The target is a DUF2218 domain-containing protein from Gammaproteobacteria.

Target sequence: MKTLKAHVSTPHGERYIARLCRHFSHKIPATWEGTRGEIHFDMGTCKLEANETALLLRAEAENGENVQTVADVTGSHLERFAAGGREGEKLTVAWAP

Starting antibody Fv, with heavy (HC) and light (LC) chains each numbered sequentially: VH: DVQLQESGPSLVKPSQTLSLTCSVTGDSIARGYWSWIRKFPGNRLEYMGYVDEYGGSIYNPSLKSRISITRDTSKNQYYLDLNSVTTEDTATYYCANYDLIYWGQGTLVTVSA VL: DIVLTQSPATLSVTPGNSVSLSCRASQSISDYLHWYQQKSHESPRLLIKYASQLVSGIPSRFSGSGSGTDFTLSINSVETEDFGMYFCQQDYDWPFTFGGGTKLEIK

Folding the sequences together gives this model.
């Protein structure tokens, strides 16, 4: 099991969780409730949690290539929703083991 | 600044396919989510569907068997195809981003024999 | 589908007076309710996001309130440029839907 984590400073984490999980739920299992969410990709899982100041992301997969794919897909969607969305927020999602 | 502009025919006959193009400037469509909205006579709006960052499409279930939204990133354009149209498909068609912040000017399409 | 019901359908007002427009959802949508203005021959313009948050550049005479199922757009001291259509829109659940609109017109 390989893991990548990201800490994204934002007061809008709960809104991003809802938007990301709803978007992915059209095609793959994704659930969310309040400040928590999960997205179940074919190659791995991303777990999301928000507090008042941050959005915390955890990508998990069986190997390094798959965990990086989960991180890249989740991060790019988050960055794009934030920049082009109603929050108008430029985020950079940086992943670390 | 992101700008969107619809183009296509203003008149389509029943049973034909309505085909529209949205041309986007100021951002790459490969990095965003892009939608089609229509406004019927009587001011009813419908969110028809969108294409995502990877080229996958999500459709309103009311249109699922008739609608196709596609894109061509080399032209920075995305498209609406609505097949088997009837007079009930007469509406002003808008392209817009997913969050409905940027809208095209709208194009009236009339479906009439 | 989530149905948004706007009332009244038409609201006639003399400039300078204040008005409130209603939007009701068929189920709870939390605060995922957004307000748009559309003037004749124009595209819709976002006024209020997430029920109550005024969009940058929109005059402060516009305000929004509500959560769950009942939402209100208020315009304090209507100006002549405010006449047109107002729509509420939800993005809580797919498909995203709009209200039927309220026409704001001069009395």
């Amino acid at each position: 099991m390989k893991t990548l984590k990201a800490h994204v400073s934002t007061p809008h984490g709960e809104r991003y969780i809802a938007r990301l999980c709803r978007h992915f739920s059209h095609k793959i299992p994704a659930t969310w409730e309040g400040t928590r969410g999960e997205i179940h990709f074919d190659m791995g899982t991303c777990k999301l949690e928000a507090n008042e100041t941050a959005l915390l992301l955890r990508a998990e997969a069986e190997n390094g290539e798959n965990v990086q794919t989960v991180a890249d897909v989740t991060g790019s969607h988050l960055e794009r929703f934030a920049a082009g969305g109603r929050e108008g927020e430029k985020l950079t999602v940086a992943w670390a083991p | 600044d992101v700008q969107l502009q619809e183009s296509g025919p203003s008149l389509v006959k029943p049973s034909q396919t309505l085909s529209l193009t949205c041309s986007v400037t100021g951002d790459s469509i490969a990095r965003g989510y892009w939608s089609w909205i229509r406004k019927f006579p009587g001011n009813r709006l419908e969110y028809m569907g969108y294409v995502d960052e990877y080229g996958g499409s999500i459709y309103n279930p009311s249109l699922k068997s008739r609608i196709s939204i596609t894109r061509d990133t080399s032209k920075n354009q995305y498209y609406l195809d609505l097949n088997s149209v009837t007079t009930e498909d007469t509406a002003t068609y808008y392209c817009a981003n997913y969050d409905l912040i940027y809208w095209g000017q709208g194009t009236l399409v009339t479906v009439s024999a | 589908d989530i149905v948004l019901t706007q009332s009244p359908a038409t609201l006639s007002v003399t400039p300078g007076n204040s008005v409130s427009l209603s939007c009701r959802a068929s189920q709870s949508i939390s605060d995922y309710l957004h307000w748009y203005q559309q003037k004749s021959h124009e595209s819709p313009r976002l006024l209020i996001k997430y029920a109550s948050q005024l969009v940058s550049g929109i005059p402060s005479r516009f305000s929004g309130s509500g959560s769950g199922t009942d939402f209100t757009l208020s315009i304090n001291s209507v100006e002549t440029e405010d006449f047109g259509m107002y729509f509420c829109q939800q993005d809580y659940d797919w498909p995203f839907t709009f209200g039927g609109g309220t026409k704001l017109e001069i009395k």

Every structure and binding effect here is a plausible guess from computation, and none has been measured.

## Step 1

What does HC E53N + D99Q do to the starting design?

Prediction: The pair is predicted to impair binding severely, and no reliable pose emerges. HC Glu53 in CDR-H2 only grazes the target, but HC Asp99 in CDR-H3 forms salt bridges with target Arg19 and Arg86. Neutral glutamine cannot replace these, making it the likelier culprit.

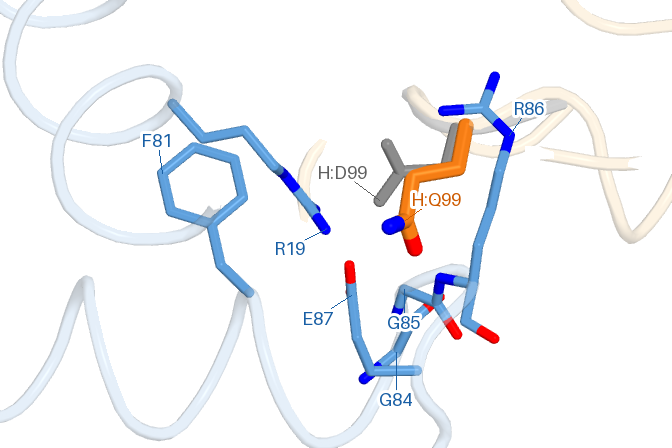
HC D99Q overlaid on the earlier pose near target Arg19 and Arg86, with the old side chain gray, the new orange and target residues blue. Each close-up shows one of several predicted models, with close polar atoms joined by dashes; some don't hold up in repeat predictions, and the text doesn't count them.

## Step 2

Is there room in CDR-H1 for HC G32T?

Prediction: It comes out level. The pose shifts, but threonine, like glycine, merely brushes target Arg80. The starting design remains the incumbent.

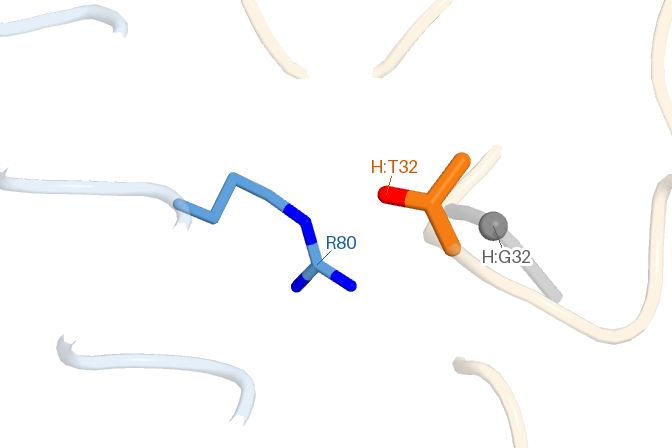
HC G32T near target Arg80, with the old binder overlaid on the new pose.

## Step 3

What about its neighbor, with HC R31L?

Prediction: This is predicted to improve binding and becomes the incumbent. HC Arg31 packs against target Arg80 and hydrogen-bonds to it through the backbone, but brings two positive charges together. Leucine hardly reaches Arg80, so the gain probably reflects relief of repulsion.

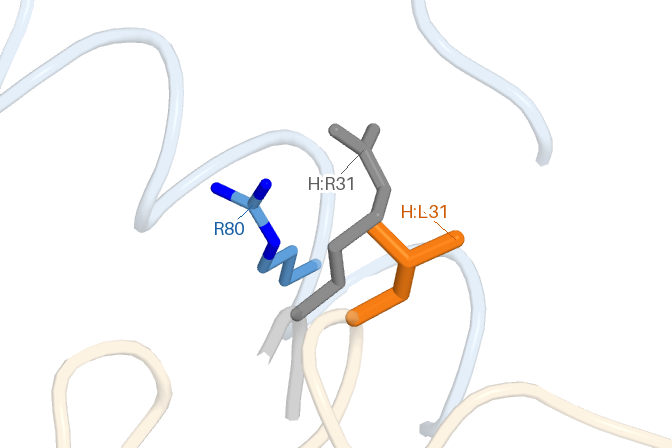
HC R31L beside target Arg80.

## Step 4

How does HC Y33M + G56S with LC S52D fare?

Prediction: It comes out far ahead and is the new incumbent. In CDR-H1, HC Tyr33 packs on target His23 and Phe81 and hydrogen-bonds to His77; flexible methionine instead lies against Arg80 in a shifted pose. HC Ser56 in CDR-H2 makes no lasting contact.

In CDR-L2, LC Asp52 replaces a noncontacting serine and forms a salt bridge with target Arg86, as LC Asp31 now does too. Acids suit this arginine, although the three mutations' shares cannot be separated.

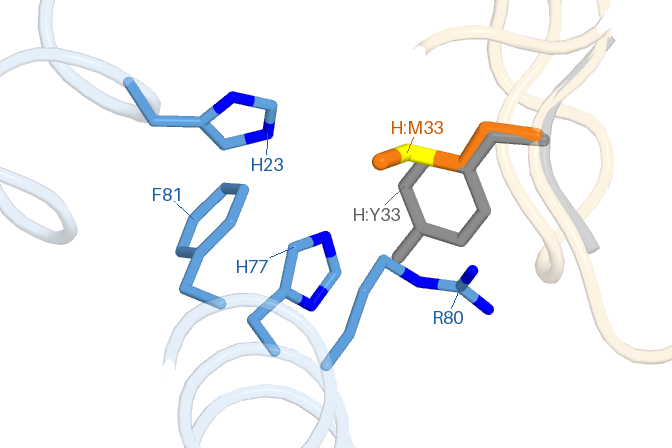
HC Y33M among target His23, His77, Arg80 and Phe81, with the old binder overlaid on the new pose.

## Step 5

What follows from HC L31K + M33Y with LC Q53T?

Prediction: The variant falls far behind. HC Lys31 keeps a backbone hydrogen bond that leucine now makes to target Arg80, but returns positive charge there. HC Tyr33 trades methionine's Arg80 packing for contact with His77. In CDR-L2, LC Thr53 loses glutamine's packing and hydrogen bond to target Arg86. Any of these could contribute.

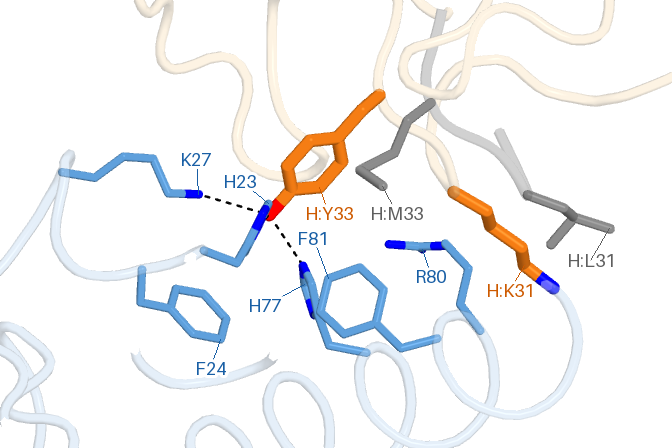
HC L31K + M33Y near target His23, His77 and Arg80.

## Step 6

Does HC Y54F + I58V with LC S30D change anything?

Prediction: Modelled binding is about the same, so the incumbent stays. In CDR-H2, HC Phe54 retains packing on target Val73 and His77 but lacks tyrosine's hydrogen bond to Ser76. HC Val58 packs on target Lys27 as isoleucine does. In CDR-L1, LC Asp30 loses serine's faint contact with target Arg15.

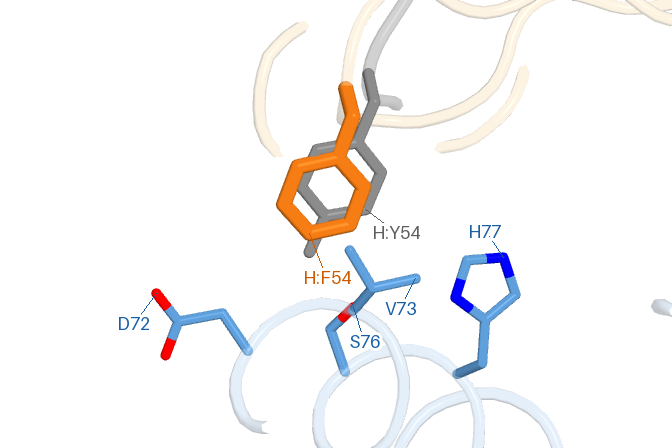
HC Y54F beside target Asp72, Val73, Ser76 and His77.

## Step 7

And HC Y54F alone?

Prediction: It ties with the incumbent and is not kept. The ring still rests on target Val73 and His77, while HC Glu53 picks up a hydrogen bond to Ser76. The tyrosine hydroxyl appears dispensable.

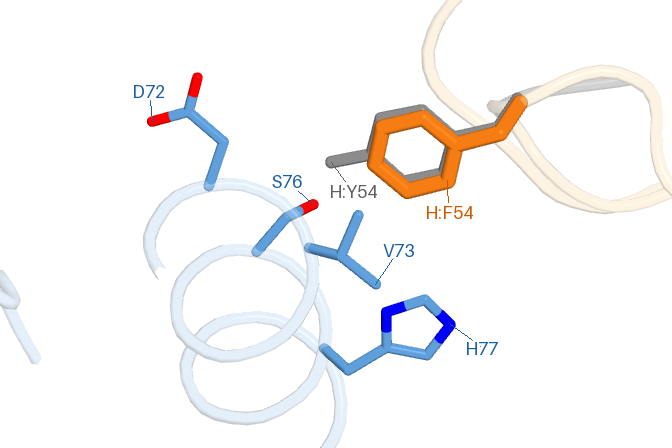
HC Y54F alone, with target Val73, Ser76 and His77.

## Step 8

What happens with HC D52Q + Y98I and LC Y50D?

Prediction: These are predicted to impair binding greatly, leaving no trustworthy pose. The mutations remove HC Asp52's salt bridge to target Lys27 and HC Tyr98's light touch on His23 and Phe81. They also remove the CDR-L2 ring of LC Tyr50, a residue that packs on target Gly85 and Arg86 and hydrogen-bonds to the Gly84 backbone. No single loss can be blamed.

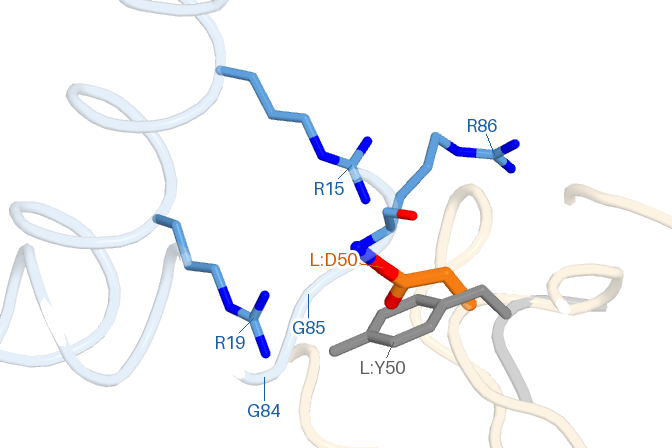
LC Y50D near target Arg19, Gly84, Gly85 and Arg86.

## Step 9

How does HC G32N + Y54F compare?

Prediction: It comes out far behind, without a dependable pose. Because HC Y54F alone is neutral, suspicion falls on HC Asn32 or the combination. Glycine here scarcely touches target Arg80, and threonine is tolerated in the starting design, so the contacts offer no explanation.

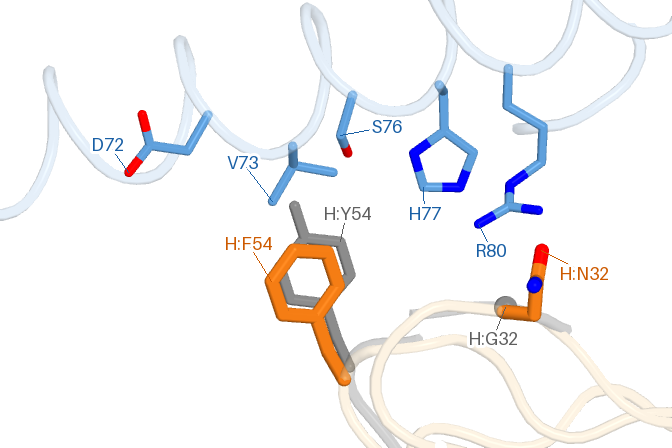
HC G32N + Y54F overlaid on the earlier pose near target Ser76, His77 and Arg80.

## Step 10

What if HC Y54F + S56D accompanies LC Q53T?

Prediction: Predicted binding drops sharply. HC Phe54 moves from target His77 toward Thr69, and HC Asp56, like serine, finds no steady partner. HC Glu53 loses its salt bridge to target Arg80. LC Thr53 still packs on target Arg86 but lacks glutamine's hydrogen bond to its backbone. As in step 5, the shorter side chain is suspect but not isolated.

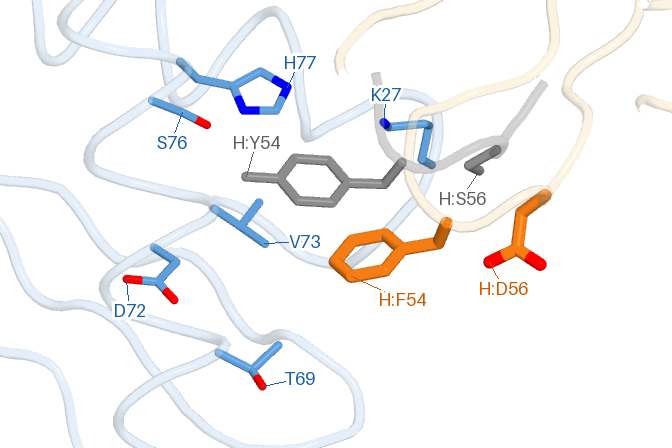
HC Y54F + S56D near target Lys27, Thr69, Val73 and His77.

## Step 11

Where does LC D52S + Y92F land?

Prediction: Far behind the incumbent. LC Ser52 gives up the salt bridge to target Arg86, and LC Asp31 loses its own as the pose shifts. In CDR-L3, LC Tyr92 packs on and hydrogen-bonds to target Arg22, whereas phenylalanine makes only a backbone bond. Weaker engagement of either arginine could be responsible.

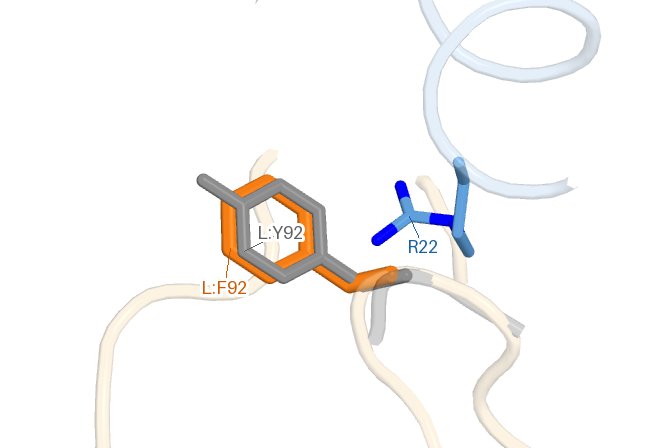
LC Y92F beside target Arg22, with the old binder overlaid on the new pose.

## Step 12

What does LC Y32G do in CDR-L1?

Prediction: This single mutation is predicted to impair binding heavily. LC Tyr32 packs on target Arg15 and Arg19, and glycine reaches neither. The pose shifts, and HC Tyr54 loses target Val73 and Ser76. Aromatic rings pair well with arginine's flat, charged tip, so this one probably anchors the antibody.

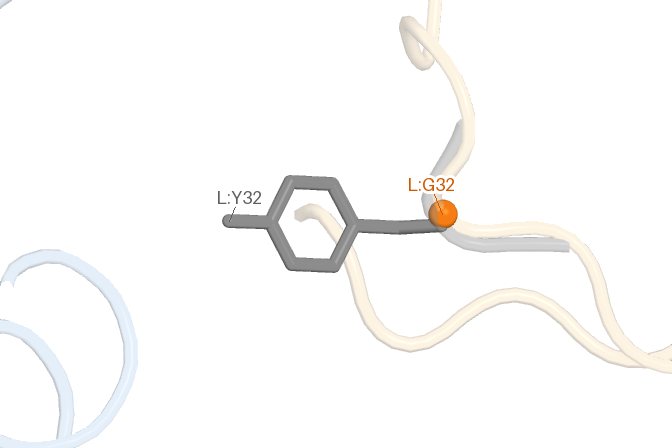
LC Y32G with the old binder overlaid on the new pose and no target residue close enough to draw.

## Step 13

Does HC S57T in CDR-H2 matter?

Prediction: It comes out even and is set aside. Neither serine nor threonine holds a steady contact, and small gains nearby, such as HC Ile58 packing on target His26, bring no net benefit.

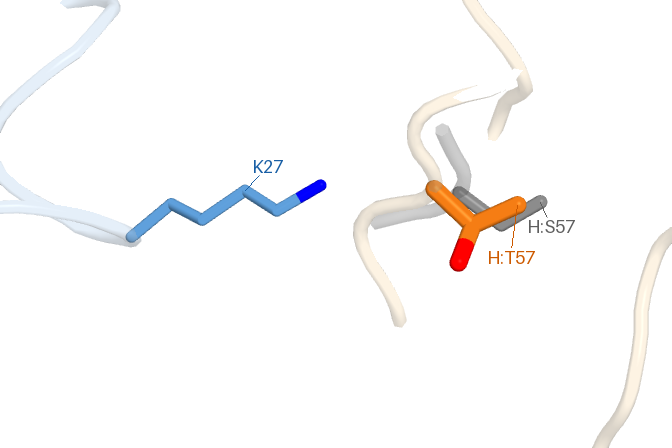
HC S57T near target Lys27.

## Step 14

How about HC D52E with LC Y50D?

Prediction: The pair comes out behind. HC Glu52 keeps the salt bridge to target Lys27 and adds hydrogen bonds to His23 and His77. LC Asp50 still touches target Arg86, but loses tyrosine's contacts with Gly84 and Gly85 and forms no salt bridge. The ring may suit this loop better than an acid, though neither mutation is tested alone.

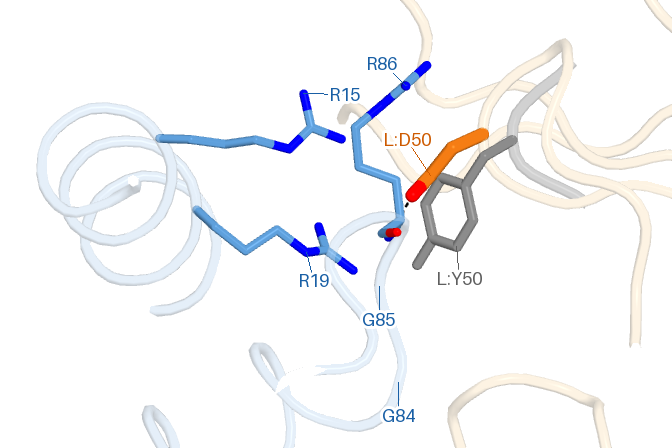
LC Y50D beside target Gly84, Gly85 and Arg86.

## Step 15

What comes of LC S30T + Y92A?

Prediction: It trails by a wide margin. LC Thr30 loses only a glancing contact with target Arg15. LC Ala92 keeps a backbone hydrogen bond to target Arg22 but no packing, and LC Asp93 also stops packing there. Together with step 11, this suggests that tyrosine matters at LC position 92.

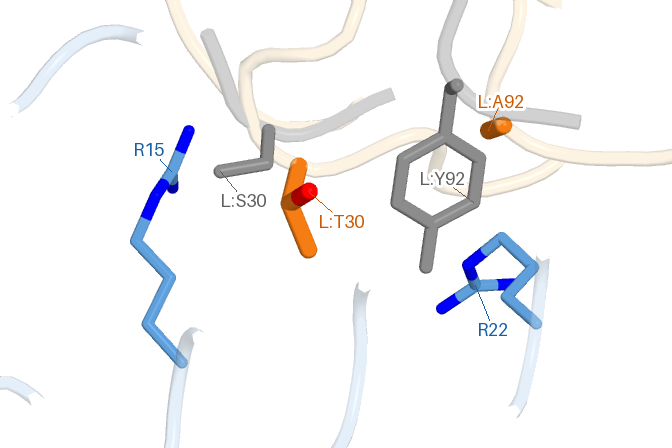
LC S30T + Y92A near target Arg15 and Arg22.

## Step 16

What does combining HC Y54F + S57T do?

Prediction: The combination is predicted to improve binding and becomes the incumbent. HC Phe54 now packs across target Asp72, Val73, Ser76 and His77. HC Ser56 and the HC Thr57 backbone hydrogen-bond to target Lys27, while HC Asp52 leaves that lysine for His77. Each mutation is neutral alone, so together they apparently reseat CDR-H2.

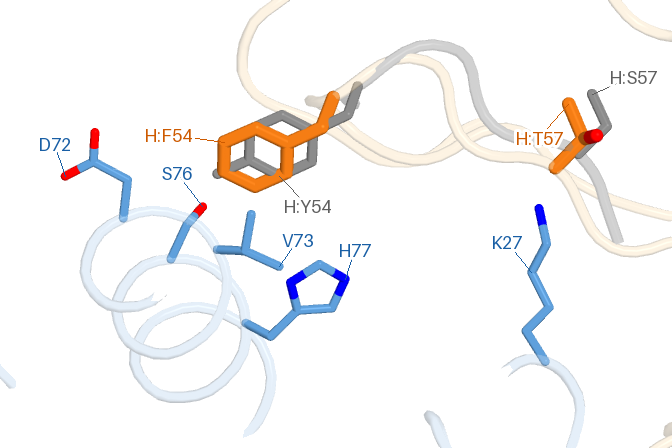
HC Y54F + S57T with target Lys27, Asp72, Val73, Ser76 and His77.

## Step 17

How does HC D52Y fare in that loop?

Prediction: It comes out behind, and the incumbent stands. Tyrosine packs on target His77 as aspartate does, but HC Phe54 loses Asp72, Val73 and Ser76. The bulkier residue may push its neighbor off the helix.

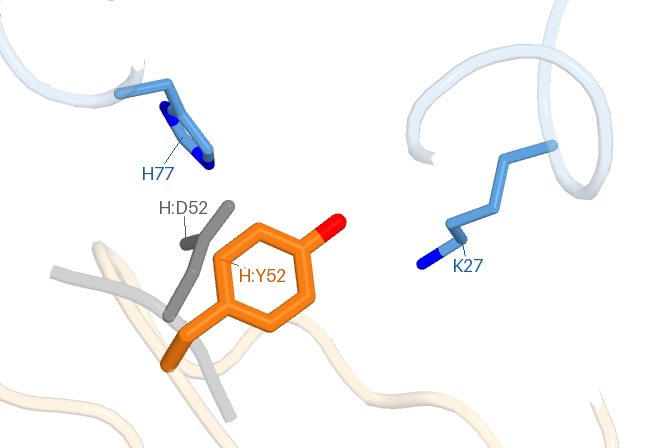
HC D52Y near target Lys27 and His77.

## What this target wants

The best design comes from step 16 and is far ahead of the start in the prediction, with a confidently modelled interface. It carries HC R31L + Y33M + Y54F + G56S + S57T and LC S52D.

Final sequence: VH: DVQLQESGPSLVKPSQTLSLTCSVTGDSIALGMWSWIRKFPGNRLEYMGYVDEFGSTIYNPSLKSRISITRDTSKNQYYLDLNSVTTEDTATYYCANYDLIYWGQGTLVTVSA VL: DIVLTQSPATLSVTPGNSVSLSCRASQSISDYLHWYQQKSHESPRLLIKYADQLVSGIPSRFSGSGSGTDFTLSINSVETEDFGMYFCQQDYDWPFTFGGGTKLEIK

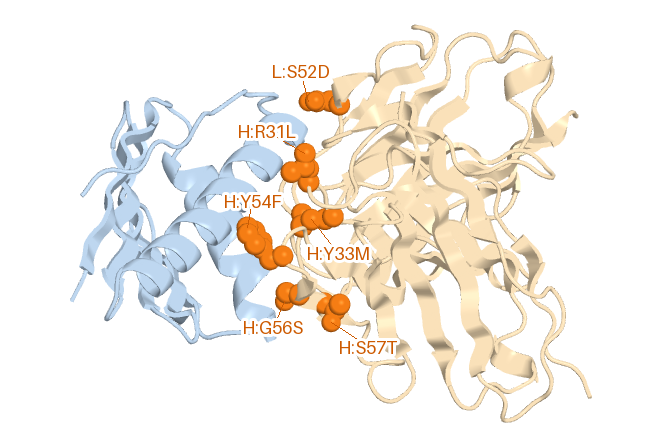
The final complex, with the target pale blue, the binder pale orange and side chains that differ from the start as orange spheres.

The predictions favor meeting the target's arginines with acids and tyrosines. LC Asp31, Asp52 and Asp91 form salt bridges across target Arg15, Arg19 and Arg86. LC Tyr32 covers target Arg15 and Arg19, LC Tyr92 covers Arg22, and LC Tyr50 and Gln53 hold the loop around Arg86. Of these, only LC Tyr32 is tested alone.

Around target Arg80, the predictions favor uncharged HC Leu31 and Met33 alongside acidic HC Glu53. They also favor HC Phe54 on the target helix from Asp72 to His77, paired with HC Thr57 near Lys27.

They disfavor positive charge at HC position 31, tyrosine at HC position 52 and stripping the ring from LC Tyr32. Less certainly, they warn against HC Asn32, LC Thr53, neutralizing HC Asp99 or LC Asp52, and replacing LC Tyr50 or Tyr92.